# Substitutions in a minibinder against a Bacillales DNA-entry nuclease

The binder covers a mostly helical surface of DNA-entry nuclease from Bacillales, where small and polar residues lie among charged arginines and glutamates. It is a 69-residue minibinder that meets this surface with its strands and loops. All structures and binding effects described here are model predictions, and experiments might show something different.

Target sequence: MVLLGCAVVMWLRGDLPVYREADAAVTLVFPKERYPQTAAHIADAIAHGESPICTLDRDRAEEHRKASLKGVPVKSGYDRDEWPMAMCAEGGAGADIAYIKPADNRGAGSWIANQLENYPDGTRVRIVVK

Starting binder sequence: MYLRKKMKIKINGKEFYVNVFADEETGEREVVVWPSKDAVEDPLFIDIESDDEIDEKVIKEGKKKYFGE

A model of the two together, with the target as the first chain:
């Protein structure tokens, strides 16, 4: 039986996506000093059980955002920040929502999007607040 | 306010990263402009009334902030 040969070829060619995806996991260090309100939200959400992992899923971000913000009122002078983020497969219904001042929230969201721009959807990103 | 799209705008030969935010419920629109993905300085925030204003305002304000014009 030559079943061992097939498995070795798959590993050498990187055809075992579970191991390749896990080995390619990205860690993004979120700058607490720069965006303190967003940082506090992220830390609080994770402490209360939300995912520290973002699996990039940009095509469904609007779907996730509509689900996460359903029934959460606009508050004048604030943005409604979501954790997990709408751009993540983990986002959507049940996400933690906090009211964050616009400059903090939009700077943070823009910064994260810039850092992750070149990673394809499906990339698993661990968020660490420092 | 929600990230609606990302674009790059060239100002004096240099590409800038531009993120467009909008809130359908309030009608507010704002762009956030970065000179690089790793910029340590704060980004430029520009309020807009419509997407038609993005290029002109980003070039005008970007020239002022980043090129001293």
């Amino acid at each position: 039986m030559v079943l061992l040969g097939c498995a070795v070829v798959m590993w050498l060619r990187g055809d075992l996506p579970v191991y390749r995806e896990a080995d390619a996991a990205v860690t993004l260090v979120f700058p607490k000093e720069r965006y303190p309100q967003t940082a506090a939200h992220i830390a609080d959400a994770i402490a209360h059980g939300e995912s520290p992992i973002c699996t990039l899923d940009r095509d469904r971000a609007e779907e996730h955002r509509k689900a996460s913000l359903k029934g959460v009122p606009v508050k004048s002078g604030y943005d409604r920040d979501e954790w997990p983020m709408a751009m993540c497969a983990e986002g959507g219904a049940g996400a933690d929502i906090a009211y964050i001042k616009p400059a903090d929230n939009r700077g943070a969201g823009s910064w994260i999007a810039n850092q992750l721009e070149n990673y394809p959807d499906g990339t698993r990103v661990r968020i660490v607040v420092k | 306010m929600y990230l609606r799209k990302k674009m790059k705008i060239k100002i004096n030969g240099k590409e800038f990263y531009v993120n467009v935010f909008a809130d359908e419920e309030t009608g507010e629109r704002e762009v956030v402009v970065w000179p690089s993905k790793d910029a340590v300085e704060d980004p430029l925030f520009i309020d807009i009334e419509s997407d038609d204003e993005i290029d002109e305002k980003v070039i005008k304000e970007g020239k002022k902030k980043y090129f001293g014009e």

At the start, the binder's Asn19, Phe21, Val32 and Trp34 gather around target Ser110. Binder glutamates pair with the target's Arg80 and Arg106, while binder Lys6 pairs with target Glu117.

## Candidate 1: D23E and K37S

With D23E and K37S, the binder is predicted to bind much better than the starting design. On the second strand, Asp23 only grazes target Arg80, whereas the longer Glu23 forms a salt bridge with it. In a loop, Ser37 keeps the backbone hydrogen bond to target Gln115 but gives up the lysine's contact with target Asn114, which gains a hydrogen bond from binder Lys6. The new charge pair plausibly helps, though this comparison cannot divide the credit. Both substitutions are carried forward.

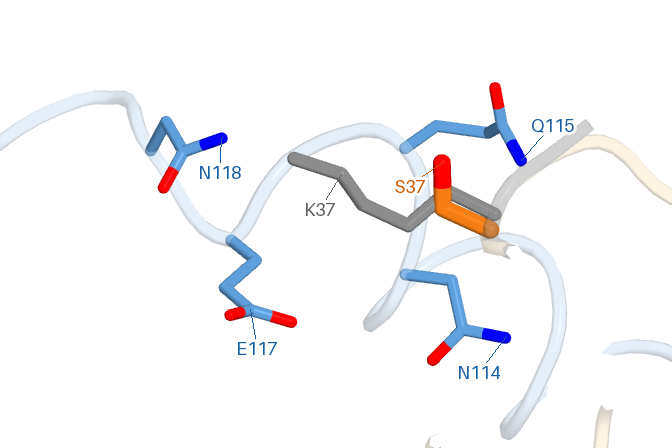
K37S beside target Asn114, Gln115, Glu117 and Asn118, with the old side chain in gray, the new one in orange and target residues in blue. The close-ups each come from a single predicted structure, whose polar contacts are dashed; the description keeps to bonds found in a majority of the models.

## Candidate 2: M1W and F21L

Combining M1W with F21L gives a candidate predicted to bind much worse than the best design so far. At the binder's N-terminus, Met1 touches target Arg106, and Trp1 extends this to Arg65, Asp79, Asn105 and Gly109. On the second strand, however, Phe21 lies across target Arg106, Gly109 and Ser110, while Leu21 reaches only Arg106. Losing the flat ring may outweigh the tryptophan's added contacts, although either substitution could be responsible.

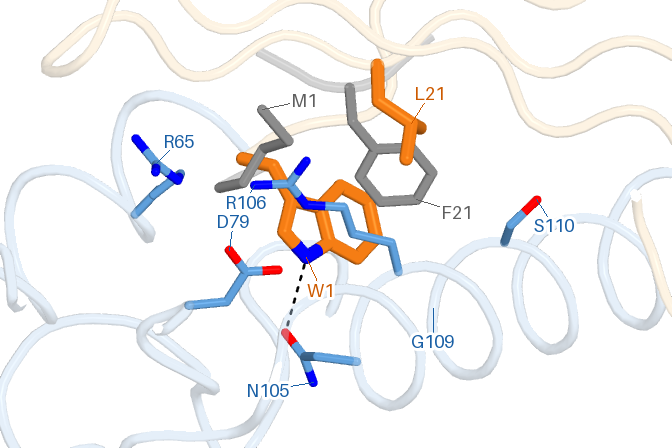
M1W and F21L with target Arg65, Asp79, Asn105, Arg106, Gly109 and Ser110.

## Candidate 3: K6E and E24R

The charge reversals K6E and E24R are predicted to make binding much worse. Lys6, on the first strand, rests against target Ala113, hydrogen-bonds to Asn114 and forms a salt bridge with Glu117. Loop residue Glu24 sits near the like charge of target Glu62. The candidate cannot be placed reliably on the target, so its new contacts are unknown. Arg24 might be expected to relieve a repulsion and Glu6 to create one, which makes K6E the likelier cause.

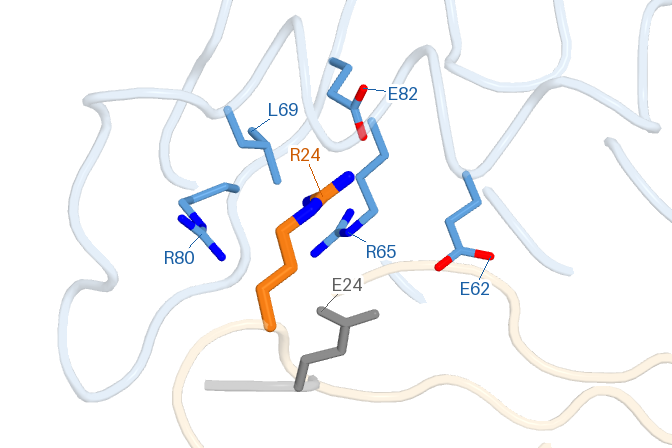
E24R, laid onto the earlier design's pose, with target Glu62, Arg65, Leu69, Arg80 and Glu82.

## Candidate 4: S37K

S37K restores the starting lysine, and the candidate is predicted to bind much worse. The loop's backbone hydrogen bond moves from target Gln115 to Asn114. Binder Ala39 gains contacts, but the salt bridge from binder Lys8 to target Glu117 disappears, along with some packing by binder Val32 and Trp34. Serine is thus favored in this background, perhaps because of how it seats the loop.

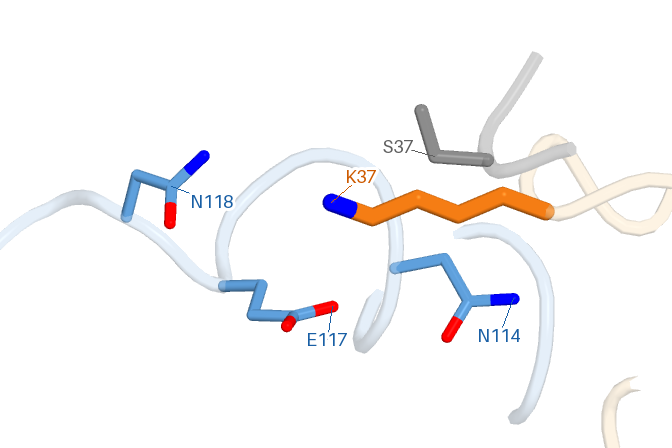
S37K with target Asn114, Glu117 and Asn118.

## Candidate 5: S37Q and D38Q

A loop carrying S37Q and D38Q also leaves the design predicted to bind much worse. Gln37 hydrogen-bonds to the backbone of target Asn114, and Gln38 takes over the backbone bond to target Gln115, which Asp38 only brushed. Binder Lys8 again loses target Glu117, and binder Val40 loses its bond to target Arg34. The new polar contacts may come at the cost of a shifted interface.

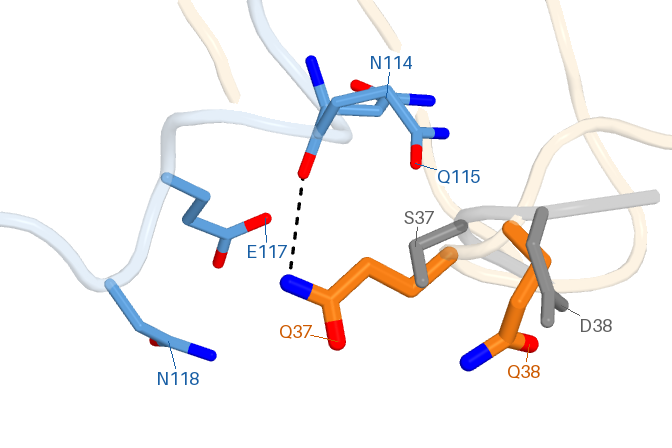
S37Q and D38Q with target Asn114, Gln115, Glu117 and Asn118.

## Candidate 6: E23L and S37Q

Pairing E23L with S37Q yields much worse predicted binding. No dependable bound arrangement emerges. Leucine cannot replace the salt bridge from Glu23 to target Arg80, and glutamine may disturb the loop's bond to target Gln115, but their effects cannot be separated.

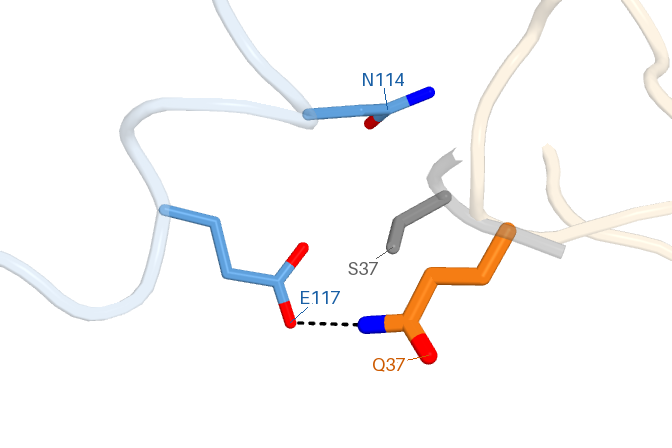
S37Q with target Asn114 and Glu117.

## Candidate 7: F21M and V40M

The candidate with F21M and V40M is predicted to bind much worse. Like leucine, Met21 keeps target Arg106 but loses Gly109 and Ser110. In the loop, Met40 scarcely reaches target Arg34, to which Val40 made a backbone hydrogen bond. A new salt bridge from binder Asp42 to that arginine does not appear to compensate. A ring at binder position 21 again seems useful, though it is not the only thing lost.

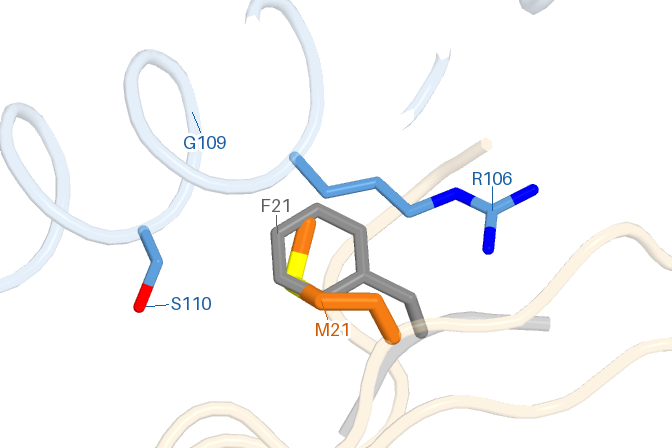
F21M with target Arg106, Gly109 and Ser110.

## Candidate 8: F21W

With F21W alone, the binder is predicted to bind about as well as the best design so far. Trp21 still covers target Arg106 and Gly109, and it hydrogen-bonds to Ser110 where phenylalanine simply rested against it. Binder Lys6, Lys8 and Asn19 give up contacts, possibly offsetting any gain. The larger ring is tolerated, but Phe21 stays.

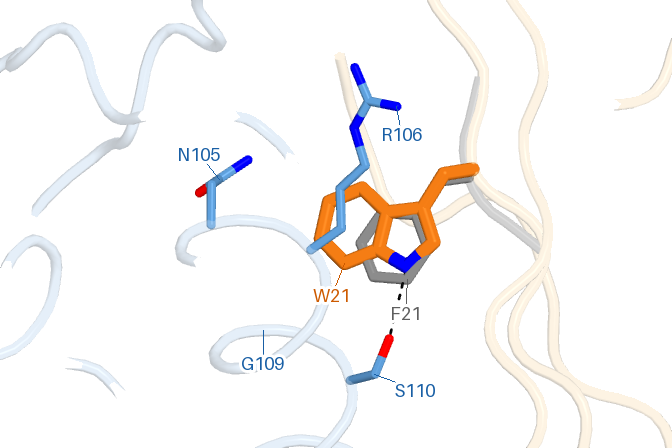
F21W with target Asn105, Arg106, Gly109 and Ser110.

## Candidate 9: S37P

S37P produces a candidate predicted to bind much worse. Pro37 loses the backbone hydrogen bond to target Gln115 and only skims Asn114. Binder Asp38 picks up that bond, while the salt bridge from binder Lys8 to target Glu117 is lost. Proline has no backbone NH and restricts the chain, so it may force a less suitable loop shape.

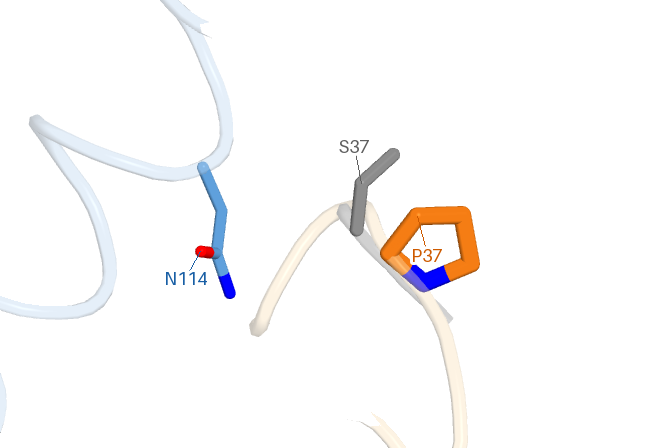
S37P with target Asn114.

## Candidate 10: N19E

Predicted binding is much worse after N19E, on the second strand. Asn19 hydrogen-bonds to target Ser110, including its backbone, and to Asn114. The glutamate version has no trustworthy placement. An amide can both donate and accept hydrogen bonds, whereas a carboxylate only accepts, so a longer, charged side chain probably fits this site poorly.

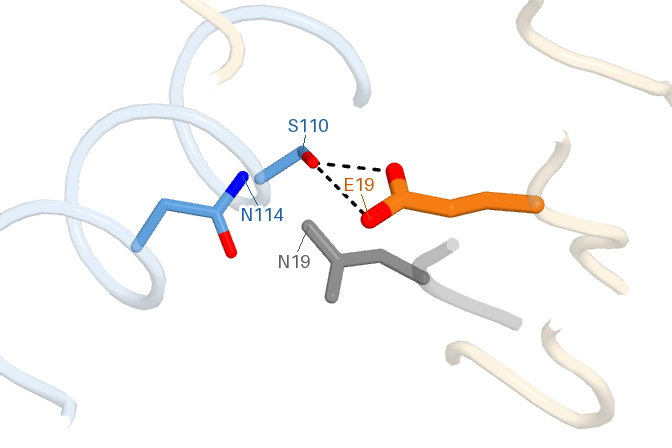
N19E with target Ser110 and Asn114.

## Candidate 11: Y2W

Y2W, in the N-terminal loop, gives a design predicted to bind much better. Tyr2 leans on target Arg65, and Trp2 keeps that contact while also reaching target Ala61. The broader ring probably buries more surface there. This candidate becomes the best design so far, carrying Trp2, Glu23 and Ser37.

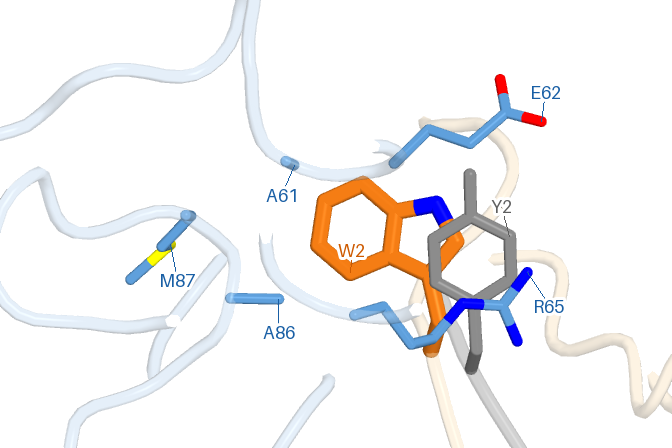
Y2W with target Ala61, Glu62, Arg65, Ala86 and Met87.

## Candidate 12: W34A

W34A leaves predicted binding essentially unchanged. On the third strand, Trp34 contacts target Arg34, Ser110 and Trp111 and hydrogen-bonds to Ser110, while Ala34 makes only a glancing contact with target Asn114. Binder Asn19 gains a hydrogen bond to target Ser110, but the contacts do not readily explain why so much packing is dispensable. Trp34 is retained.

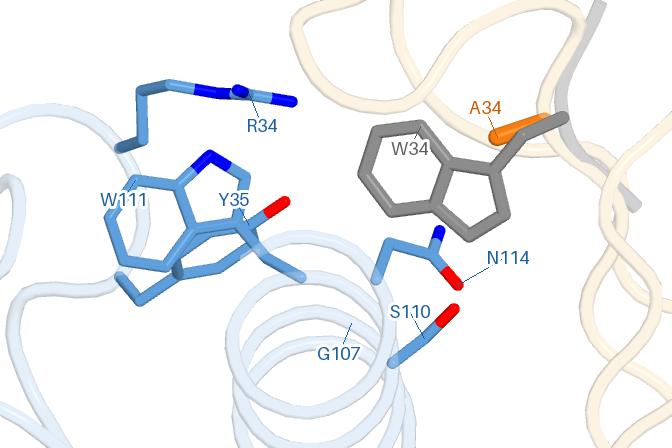
W34A with target Arg34, Tyr35, Gly107, Ser110, Trp111 and Asn114.

## Candidate 13: W2G and S37K

With W2G and S37K together, the binder is predicted to bind better. Gly2 gives up nearly all of the tryptophan's contact, but its neighbors engage: Leu3 makes a backbone hydrogen bond to target Arg65, and Arg4 forms a salt bridge with target Glu62. Lys37 lies against target Asn114 and this time preserves the bond to Gln115.

Glycine's flexibility may let the N-terminus settle differently. Since S37K alone was unfavorable in an earlier background, its effect may depend on context, and neither substitution can take sole credit. Both are carried forward.

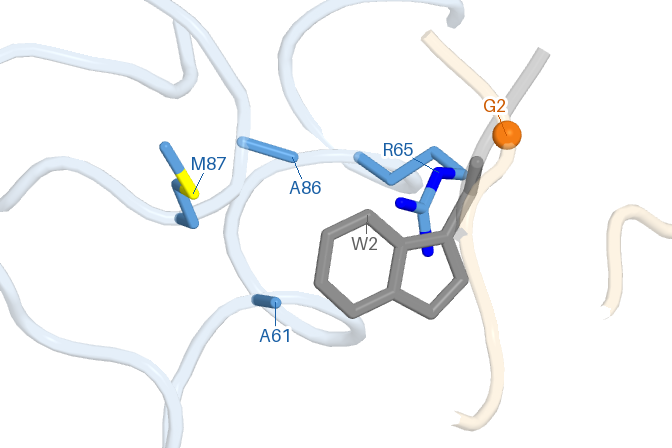
W2G with target Ala61, Arg65, Ala86 and Met87.

## Candidate 14: F21Y

The F21Y candidate is predicted to bind much worse than the best design so far. Tyr21 hydrogen-bonds to target Ser110 and its backbone but loses the phenylalanine's packing across Arg106, Gly109 and Ser110. Accommodating the hydroxyl may displace the ring. Tryptophan kept most of that packing and was tolerated, which suggests that close contact matters more than aromatic character alone.

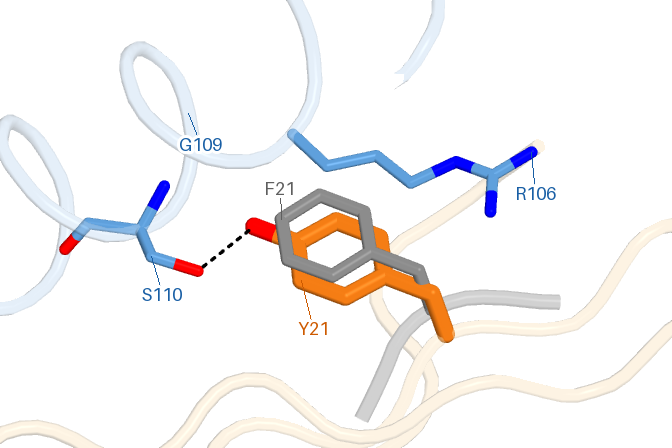
F21Y with target Arg106, Gly109 and Ser110.

## Candidate 15: F45Y

On the fourth strand, F45Y makes no appreciable difference to predicted binding. Tyr45 keeps the contact with target Ala103, adds a hydrogen bond to its backbone and reaches target Gly107. The new bond may merely repay the cost of taking the hydroxyl out of water. Phe45 stays.

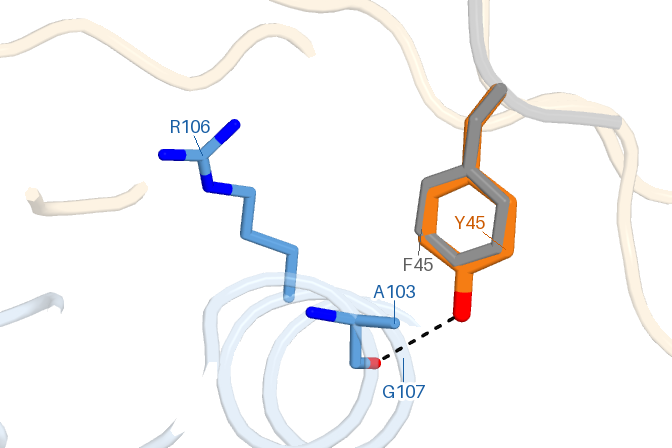
F45Y with target Ala103, Arg106 and Gly107.

## Candidate 16: Y17K and N19Y

Y17K and N19Y, both on the second strand, give a candidate predicted to bind worse. Tyr17 rests against target Asn114 and Glu117, while Lys17 gains a salt bridge to Glu117 but leaves Asn114. Tyr19 keeps the asparagine's contact with target Ser110 and its bond to Asn114, and spreads onto Ala113 and Asn114. Binder Lys6 loses those last two partners, and binder Arg4 loses packing against target Glu62. The bulkier Tyr19 may crowd out existing contacts, although its effect is not isolated.

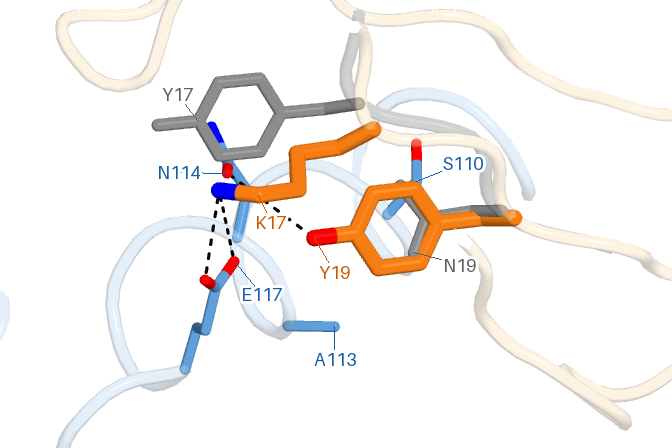
N19Y and Y17K with target Ser110, Ala113, Asn114 and Glu117.

## Candidate 17: Y17H and F45L

After Y17H and F45L, the design is predicted to bind much worse. His17 hardly reaches target Asn114 and Glu117, and Leu45 largely loses target Ala103. Both smaller side chains seem to fall short of surfaces that the original rings cover, and either loss could dominate.

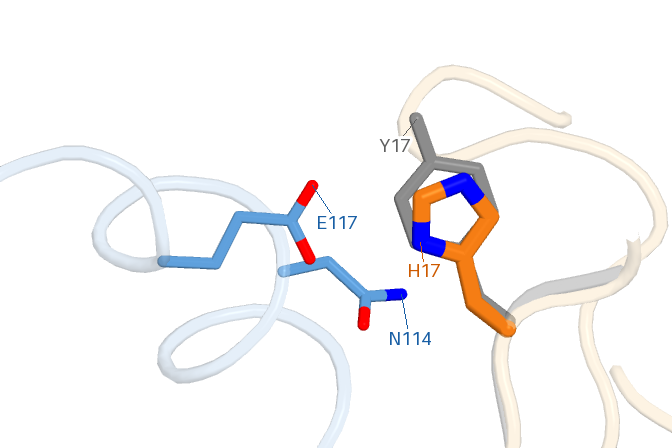
Y17H with target Asn114 and Glu117.

## The best design: Y2G and D23E

Candidate 13 is the best of the series. It is predicted to bind much better than the start, with a confidently modelled interface. Because binder position 37 returns to lysine, its net substitutions are Y2G and D23E.

Final binder sequence: MGLRKKMKIKINGKEFYVNVFAEEETGEREVVVWPSKDAVEDPLFIDIESDDEIDEKVIKEGKKKYFGE

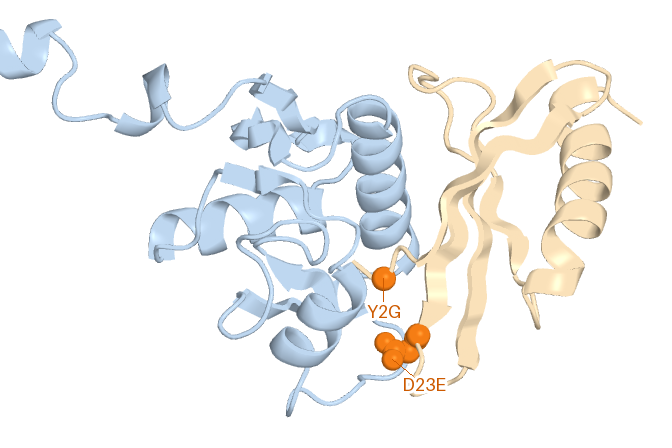
The whole final complex, with the target in pale blue, the binder in pale orange and side chains that differ from the start as orange spheres.

## What this target wants from a binder

At the center, the predictions favor a ring at binder position 21 that lies against target Arg106 and Gly109. Phenylalanine or tryptophan serves, while tyrosine and the candidates containing leucine or methionine fare poorly. Nearby, they favor the small, neutral Asn19 facing target Ser110 and Asn114, and strongly disfavor glutamate there. Binder Tyr17 and an aromatic residue at position 45 look worth keeping, though that evidence comes from paired substitutions. Binder Trp34 can give way to alanine.

Around this center, the favored design matches charges: binder Glu23 and Glu25 with target Arg80, binder Glu28 and Glu30 with target Arg106, binder Lys6 and Lys8 with target Glu117, and binder Arg4 with target Glu62. None of these pairs is tested alone, but candidates that reverse Lys6 or neutralize Glu23 are predicted to bind much worse.

The binder's loops are best judged in context. The predictions favor tryptophan over tyrosine at position 2 alongside Ser37, and favor Gly2 with Lys37 further still. At position 37, they favor serine or lysine where its backbone hydrogen bond to target Gln115 survives, and disfavor proline and the other loop variants that displace it.